# Nanobody design against a DUF2171 protein

The target is a DUF2171 domain-containing protein from Myxococcota.

Target sequence: MAFHVQVGDQLFLEEGGEEIGAVRKVANDHLVVYVEAAGDFVVPGPWVRAAHDGKVVLDPAKVDASFLAAAAGAHERESEEAHRGEA

Starting nanobody, numbered sequentially rather than by an antibody scheme: EVQLVESGGGLVQPGRSLTLSCAASGSISSTNVMGWYRQAPGKQRELVAAIYRGLPASADSVKGRFTISRDNAKNSIYLQMNSLRPEDTALYYCARWRSGSGVPAYWGQGTQVTVSS

Modelled complex:
């Protein structure tokens, strides 16, 4: 992996986006990341666009469909919880 | 209630292209995940593509060949399948995720795609 990444770095789906989780483990060719409310995922090195200032930014054109759905689904869960609470 | 109706399946030769369509009843929000699954005989159903807002993504097994898109004006999503291979033969399902869930809640009936010489 060409980027300097550390455990605990913030994870972003795309440049300028919102934080979706954090790095749990750094391996030679992949990361293990925690996605908020969705759990752990393996992120291959090629998905990483940039890593700097304690942040890892992915390339949304390279992530797979399962990761996209999990990250987006977790965000929608927070919205659904708010609606249930209002009832 | 959301209803999903797929179309566009058929028999095609290897190397050819096919476009699947999925029309939704009722409004679909760009903030809901929608996607395409496929299931070949004797195999588990697998996610092949998903779209969230303006972000499409494909499964690794079809990346570079299959592209999902959304047309909000037509209340529809599409799957463009290029460079088809015999192993792409499957029943293809349109799906919509339930809000606040990591799994789909609404499914179409499926459309058969068969890739054979």
């Amino acid at each position: 992996m060409a980027f300097h990444v550390q455990v605990g770095d913030q994870l972003f789906l795309e440049e300028g986006g919102e934080e979706i989780g954090a790095v749990r483990k750094v391996a030679n060719d992949h990361l293990v990341v925690y996605v908020e409310a969705a759990g752990d995922f393996v992120v291959p090195g090629p998905w990483v666009r940039a890593a700097h200032d304690g942040k890892v930014v992915l390339d949304p054109a390279k992530v797979d469909a399962s990761f996209l759905a999990a990250a987006a689904g977790a965000h929608e869960r927070e919205s659904e919880e708010a609606h249930r609470g209002e009832a | 209630e959301v209803q999903l109706v797929e179309s566009g399946g058929g028999l095609v030769q290897p190397g050819r292209s096919l476009t699947l369509s999925c029309a939704a009843s009722g409004s679909i929000s760009s903030t809901n995940v929608m996607g395409w699954y496929r299931q070949a005989p004797g195999k588990q159903r697998e996610l092949v593509a998903a779209i969230y807002r303006g972000l499409p993504a494909s499964a690794d097994s079809v990346k570079g060949r299959f592209t999902i898109s959304r047309d909000n004006a037509k209340n529809s999503i599409y799957l463009q399948m290029n460079s088809l291979r015999p192993e792409d033969t499957a029943l293809y399902y349109c799906a919509r995720w339930r809000s606040g869930s990591g799994v789909p809640a609404y499914w179409g009936q499926g459309t058969q795609v068969t890739v054979s010489s």

All structures and binding changes here are computed, not measured, and reflect how a structure prediction model rates each interface.

## The CDR2 and CDR3 loops

Does L55->F/S99->R make this binder stickier to the target? Yes, it is predicted to be stickier, and this design becomes the baseline. Binder L55 rests against target P60, while the broader F55 ring also covers A61. Binder S99 only grazes target E76 and E80, whereas R99 packs against E76. The binder shifts, giving up a backbone hydrogen bond from its S58 to target A65, but bringing its Y52 against target L13 and E14, with a hydrogen bond to E14. Wider aromatic packing may help, though neither replacement is tested alone.

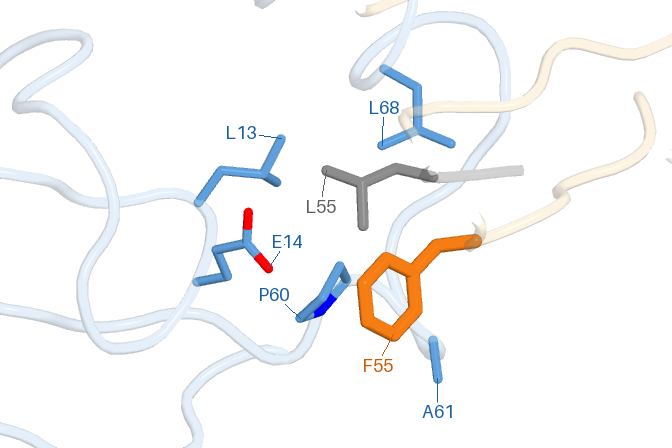
Binder L55->F, with the old side chain in gray, the new one in orange and target L13, E14, P60, A61 and L68 in blue. Throughout, dashed lines are the polar contacts of just the one model drawn; the discussion ignores those that don't recur across predictions.

Is binding to the target worse or better with R53->N/W97->Y/R99->H? Better, by prediction, so all three replacements enter the baseline. Binder N53 gives up the salt bridge that R53 makes with target E14. Binder W97 lies against target A69 and A72 and bonds to the A69 backbone, while the smaller Y97 lies against A69 and G73. Binder H99 extends the packing from target E76 to H75 and E78. The backbones of binder N32 and V33 also gain hydrogen bonds to target E76, which may help offset the lost salt bridge.

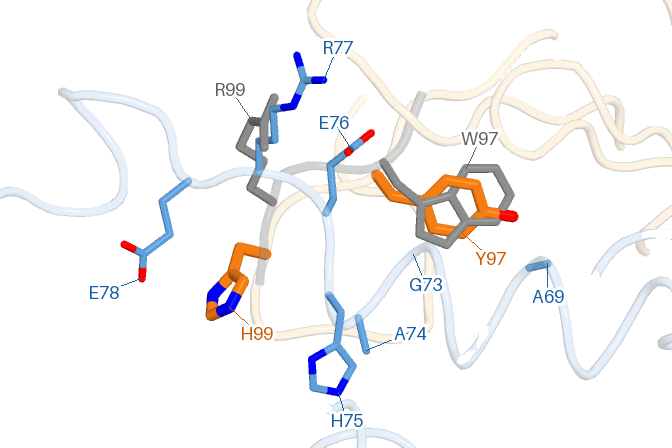
Binder R99->H and W97->Y near target A69, G73, H75, E76 and E78, with the old binder laid onto the new pose.

If V33->I/F55->L were adopted, would it be worth keeping for binding purposes? No, predicted binding declines sharply, and the baseline stays. Binder V33 fits against target A72 and G73, and binder F55 covers target P60 and A61. The new design cannot be placed reliably, so its contacts are unknown. Isoleucine may crowd the target helix, or leucine may cover too little of the proline patch.

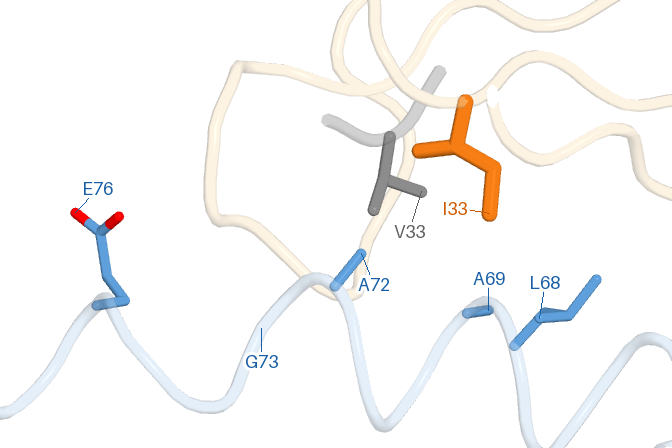
Binder V33->I with target L68, A69, A72, G73 and E76.

What does A59->I/R98->H/H99->K do to the interaction with the target? It loosens the modelled interaction. Binder positions 59 and 98 make only slight contact before and after. Binder K99 forms a salt bridge with target E18 and meets E80, but abandons the histidine's packing against H75, E76 and E78. The binder moves, and its N32 and V33 lose their backbone bonds to target E76. A new charge pair apparently cannot make up for these losses.

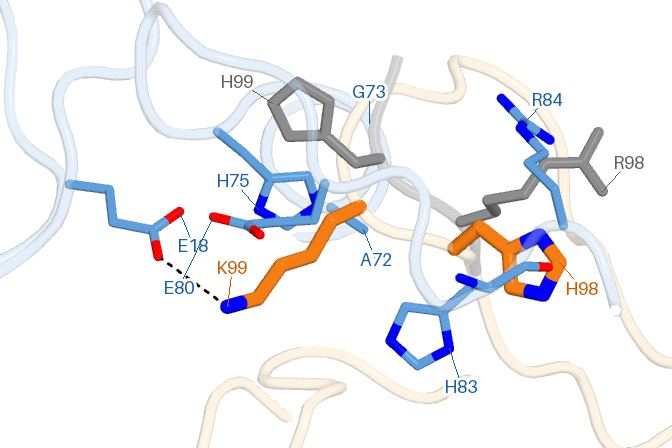
Binder H99->K and R98->H with target E18, A72, G73, H75 and E80.

## Binder position 102 and the CDR1 and CDR2 contacts

Does S30->A/G102->Y make the binder stickier? No, it is predicted to be less sticky. The backbone of binder S30 bonds to target R77, while A30 has no lasting contact. Binder G102 skims target A37, A69, A70 and A74, and Y102 packs against A37 and A38. Elsewhere, binder L47 and A50 leave target A69, and binder V33 loses its bond to target E76. The added packing seems to come at the expense of the existing fit.

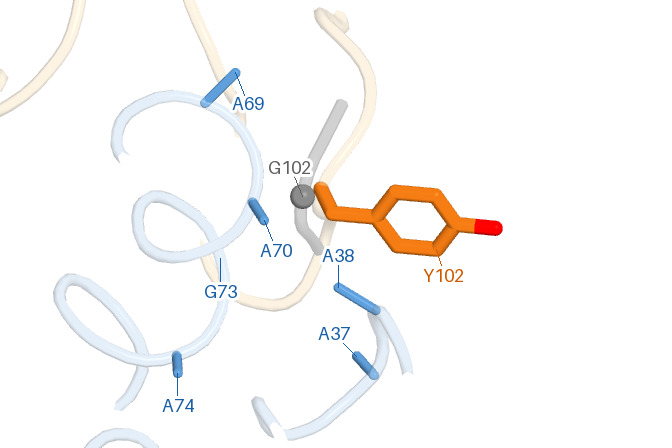
Binder G102->Y with target A37, A38, A69, A70 and A74.

Is binding worse or better with F55->L/G102->I? Much worse in the prediction, which yields no dependable bound arrangement. The binder loses the ring that covers target P60 and A61, and gains a branched side chain where its glycine lies near the target helix. Lost coverage and crowding are both plausible causes.

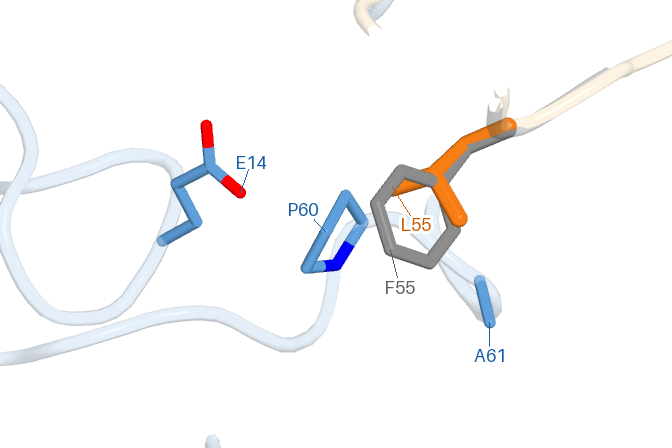
Binder F55->L near target E14, P60 and A61, with the variant laid onto the earlier design's pose.

Would Y52->N/G102->K be worth keeping for binding? No, computed binding falls steeply, and the binder's placement becomes uncertain. In the baseline, binder Y52 spans target L13, E14, P60, L68 and A72 and hydrogen-bonds to E14. Asparagine can form hydrogen bonds but is probably too small to fill that largely nonpolar site. Lysine also adds bulk and charge at binder position 102, so the blame may be shared.

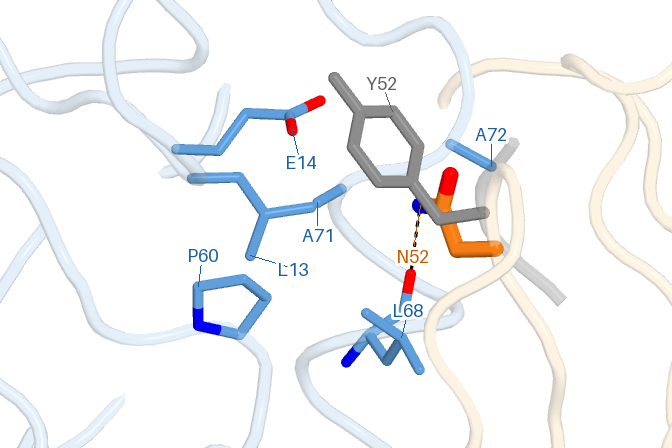
Binder Y52->N with target L13, E14, P60, L68 and A72.

How does N32->D/F55->Y/S58->Y affect the interaction? It greatly loosens the predicted interaction, leaving no trustworthy pose. Binder N32 hydrogen-bonds to target E76 and R77, and an aspartate there could be repelled by E76. Binder Y55 adds a hydroxyl to the ring facing target P60 and A61, while binder Y58 enlarges a residue that only brushes target A65. Any of these could contribute.

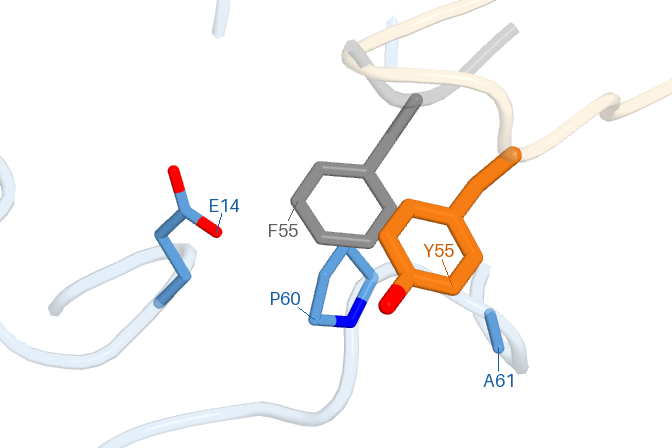
Binder F55->Y with target E14, P60 and A61.

## The target helix and the loop around E76

Does N32->H/Y97->W make the binder stickier to the target? No, it is expected to be less sticky. Binder H32 loses the asparagine's bonds to target E76 and R77 and merely grazes R77. Binder W97 regains its bond to the target A69 backbone and trades G73 for A72. As the pose moves, binder S101 gains a backbone bond to target G73, but binder V33 loses its bond to target E76. The CDR1 losses seem to outweigh the CDR3 gains.

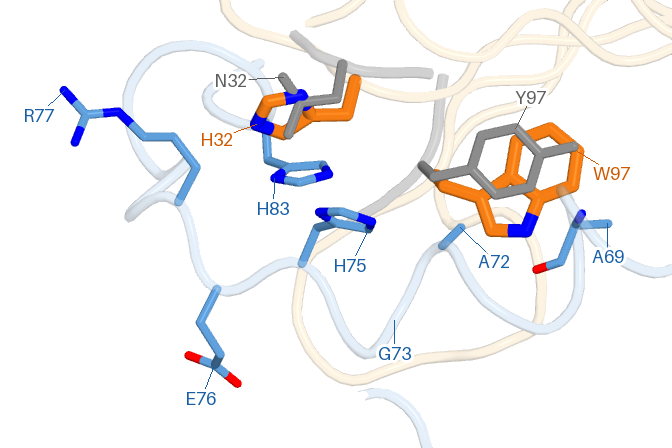
Binder Y97->W and N32->H with target A69, A72, G73, E76 and R77.

Is binding worse or better with R98->H/S101->T? Worse, as modelled. Binder position 98 exchanges faint contact with target G73 and E76 for faint contact with A72. Binder S101 has a backbone-to-backbone hydrogen bond with target A74, which T101 lacks. The binder shifts, and its N32 and V33 lose their backbone bonds to target E76. Threonine's branching may alter the loop's shape, though H98 also appears in an earlier design with similar CDR1 losses.

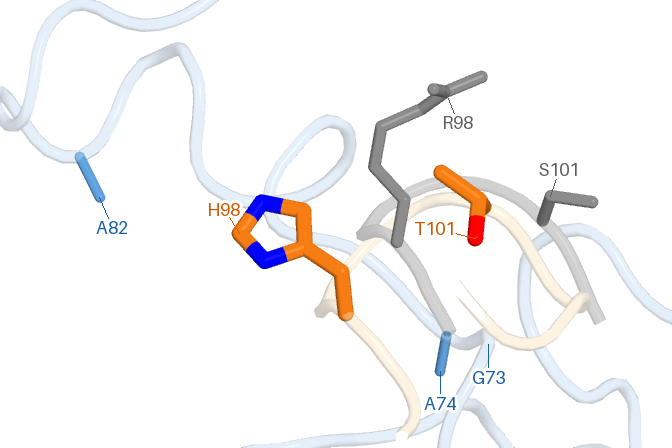
Binder S101->T and R98->H with target G73, A74 and A82.

If A50->M/G102->M were adopted, would it be worth keeping? No, predicted binding drops heavily, and no reliable complex emerges. Binder A50 sits against target A69, and binder G102 lies near the same helix. Two long methionines may hold the binder away from a surface that small residues let it approach.

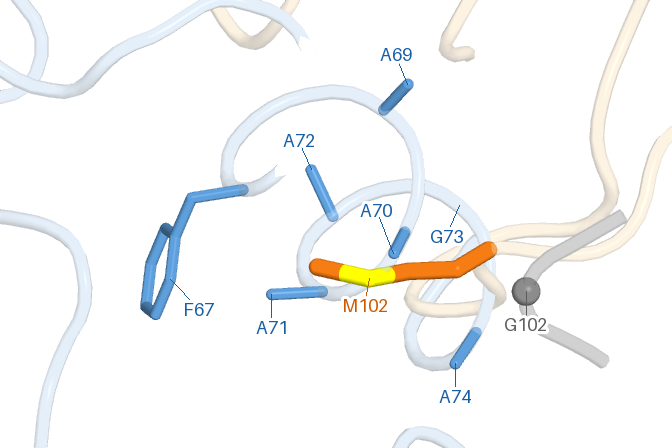
Binder G102->M near target A69, A70, G73 and A74, with the variant laid onto the earlier design's pose.

What does S29->E/H99->R do to the interaction? It greatly tightens the predicted interaction, and this design becomes the baseline. Binder R99 keeps the histidine's packing against target H75, E76 and E78, and adds salt bridges to E18 and E78 and hydrogen bonds to the H75 and E76 backbones. Binder E29 bonds through its backbone to target R77, which serine only brushes, and binder T31 gains a bond to target E76.

Arginine's long reach and broad, positively charged tip appear well suited to this acidic patch, although the two replacements share the result. Context seems to matter too, since R99 in the first design only packs against target E76.

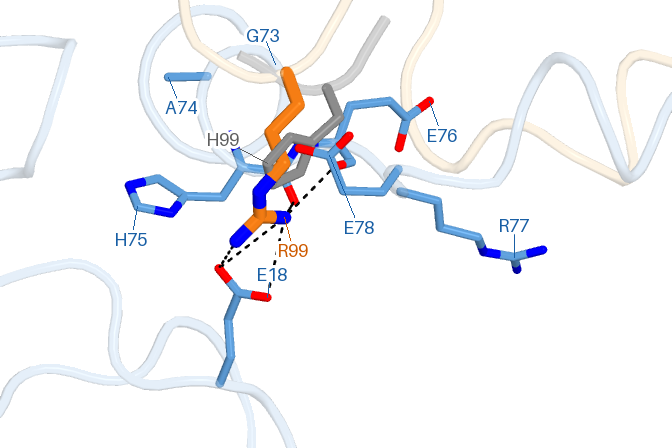
Binder H99->R with target E18, H75, E76, R77 and E78.

Does T31->N/R98->Y make the binder stickier? No, it is predicted to be far less sticky. Binder T31 bonds to target E76 and binder R98 lightly touches target G73 and E76, but neither new residue holds a contact. The binder shifts, losing the bonds from its N32 and V33 backbones to target E76 and from its N32 to target R77. A new bond between binder N53 and target E14 seems poor compensation.

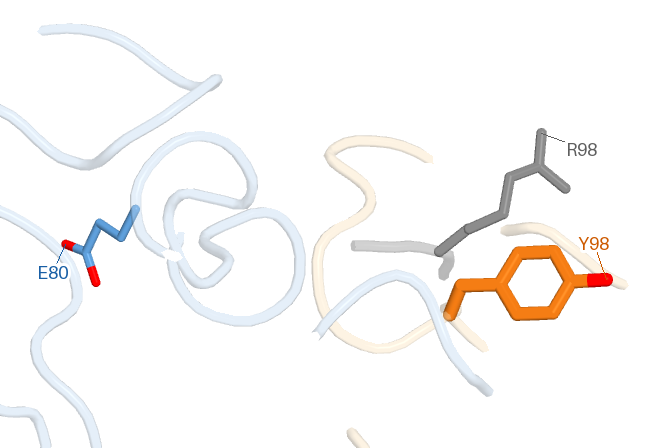
Binder R98->Y with target E80.

## The CDR2 edge and CDR1

Is binding worse or better with N53->R/F55->L/S58->Y? Far worse, by prediction, with no credible pose to inspect. In the baseline, binder N53 and S58 only graze target E14 and A65, respectively. Binder R53 pairs with target E14 in an earlier design, but restoring it does not rescue this one. Every return to L55 fares badly, which suggests that the ring over target P60 and A61 matters, although other replacements always accompany it.

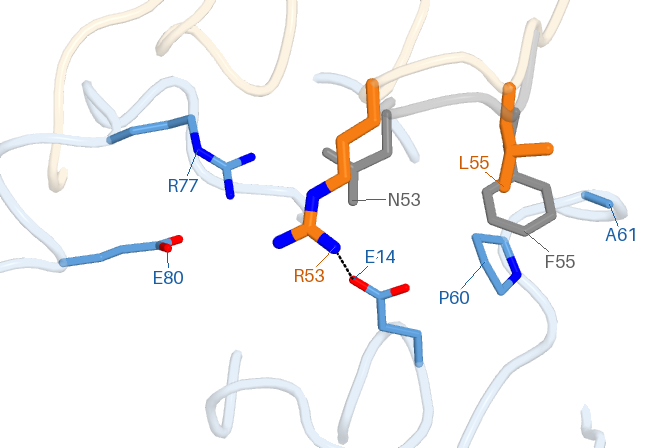
Binder F55->L and N53->R with target E14, P60 and A61.

Would N32->E/S58->Y/R98->T be worth adopting for binding? No, modelled binding declines a great deal. Binder E32 loses all of the asparagine's contacts with target E76 and R77, while binder positions 58 and 98 remain marginal. The pose changes, and binder T31 and V33 also release target E76. As with aspartate at binder position 32, repulsion between like charges is a reasonable suspect.

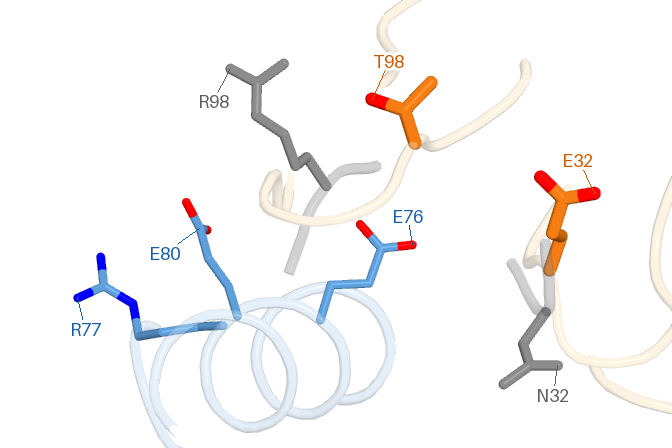
Binder N32->E and R98->T with target E76, R77 and E80.

What happens to the interaction with E29->P/S30->E/N53->Y? It loosens greatly in the prediction. Binder P29 loses the backbone bond to target R77, and binder E30 loses the serine's faint touch there. Binder Y53, like asparagine, hardly reaches target E14. The binder shifts, breaking the bonds from its N32 to target R77 and its V33 to target E76. Proline restricts the backbone and lacks an amide hydrogen, so it may disturb CDR1.

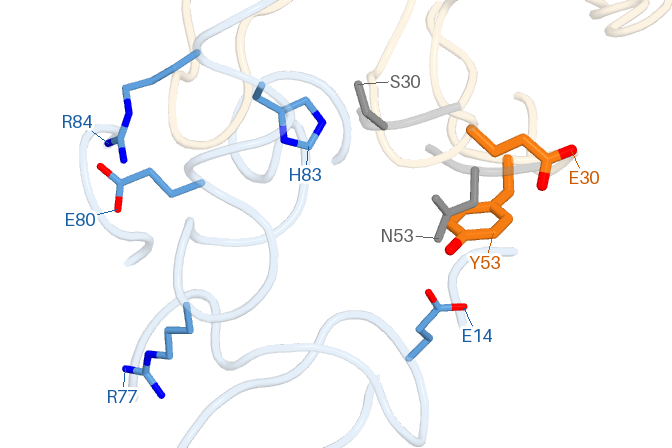
Binder N53->Y and S30->E with target E14, R77 and E80.

## The helix-facing surface and CDR3

Does A50->W/G100->V make the binder stickier? No, it is computed to be far less sticky, and its position on the target is unresolved. Tryptophan probably cannot fit where binder A50 meets target A69. Binder G100 bonds backbone to backbone with target A74, and valine may disfavor the loop shape that allows this.

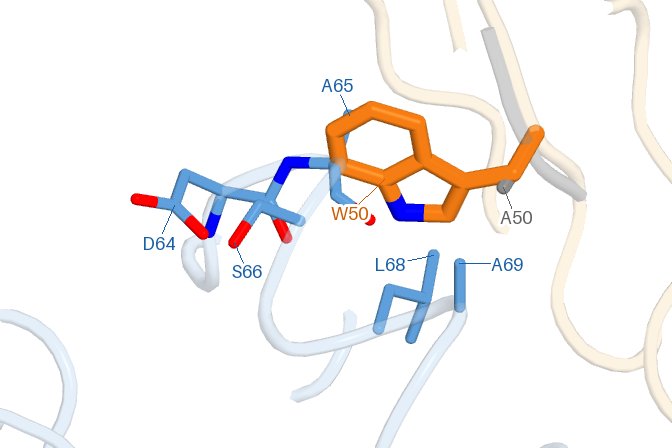
Binder A50->W near target A65, S66, L68 and A69, with the variant laid onto the earlier design's pose.

Is binding worse or better with S58->Y/R99->Y? Much worse, as predicted, and the new contacts cannot be determined. Tyrosine at binder position 99 could offer packing, but cannot reproduce arginine's salt bridges to target E18 and E78. Binder S58 scarcely meets target A65, yet every design carrying Y58 does poorly, so that replacement cannot be assumed harmless.

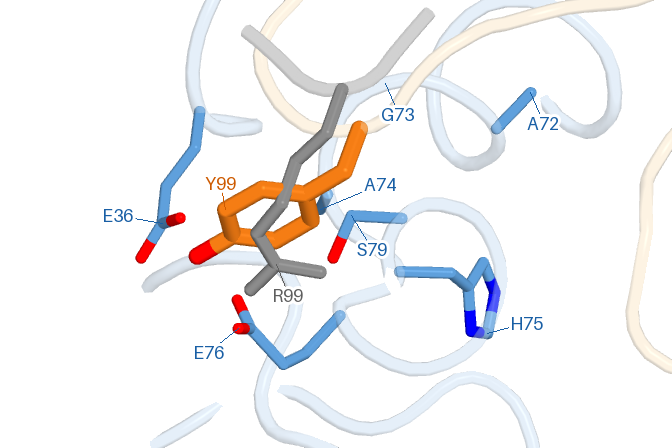
Binder R99->Y with target E36, A74, H75, E76 and S79.

If Y97->N/G102->N were adopted, would it be worth keeping? No, expected binding declines sharply. Binder N97 loses the tyrosine's packing against target A69 and G73, and binder N102, like glycine, makes only glancing contacts. The binder moves and gains packing at target D64 and A65, but its T31 and N32 lose bonds to the target's E76 and R77 loop. The ring may help seat the binder so that CDR1 can reach that loop.

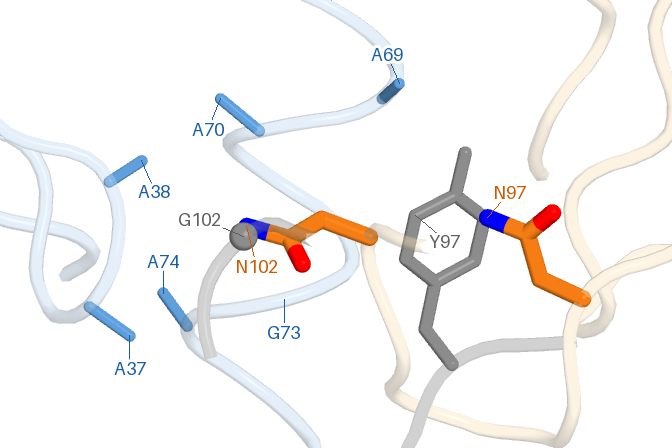
Binder G102->N and Y97->N with target A37, A38, A69, A70 and G73.

## The whole interface

The best design comes from the S29->E/H99->R step. It differs from the start by S29->E/R53->N/L55->F/W97->Y/S99->R and is predicted to bind far better, with a confidently modelled interface.

Its sequence: EVQLVESGGGLVQPGRSLTLSCAASGSIESTNVMGWYRQAPGKQRELVAAIYNGFPASADSVKGRFTISRDNAKNSIYLQMNSLRPEDTALYYCARYRRGSGVPAYWGQGTQVTVSS

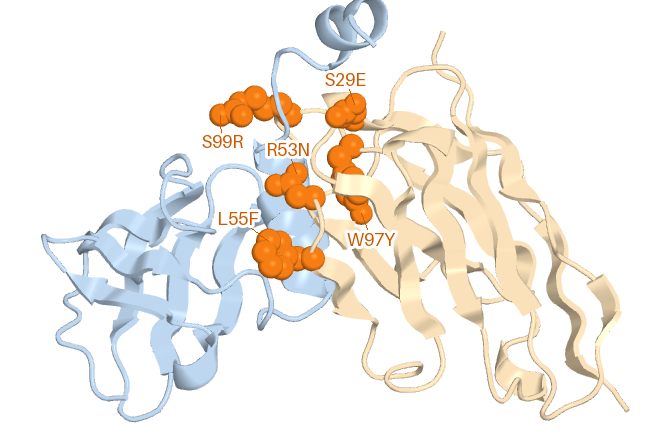
The final complex, with the target in pale blue, the binder in pale orange and side chains that differ from the start as orange spheres.

The predictions favor a binder that combines nonpolar packing along the target helix with polar bonds to the loop after it. Binder Y52 and F55 supply aromatic rings around target P60, and binder Y97 lies over target A69 and G73. Binder V33, L47, A50 and A57 complete the helix contact with small or medium nonpolar side chains.

On the polar side, the predictions favor arginine at binder position 99, in these surroundings, to pair with target E18 and E78. Binder E29, T31, N32 and V33 hold target E76 and R77, with small, neutral, polar side chains at 31 and 32, while the backbones of binder G100 and S101 hold target A74. Every losing design with a usable pose gives up a CDR1 backbone bond to target E76.

Because replacements always come in groups, advice on single binder positions remains an inference. With that caution, the predictions disfavor acidic residues at 32, loss of the rings at 52, 55 and 97, tyrosine at 58, and added bulk at 50 or 100 to 102. They also favor keeping binder R98, although its slight contacts do not explain why.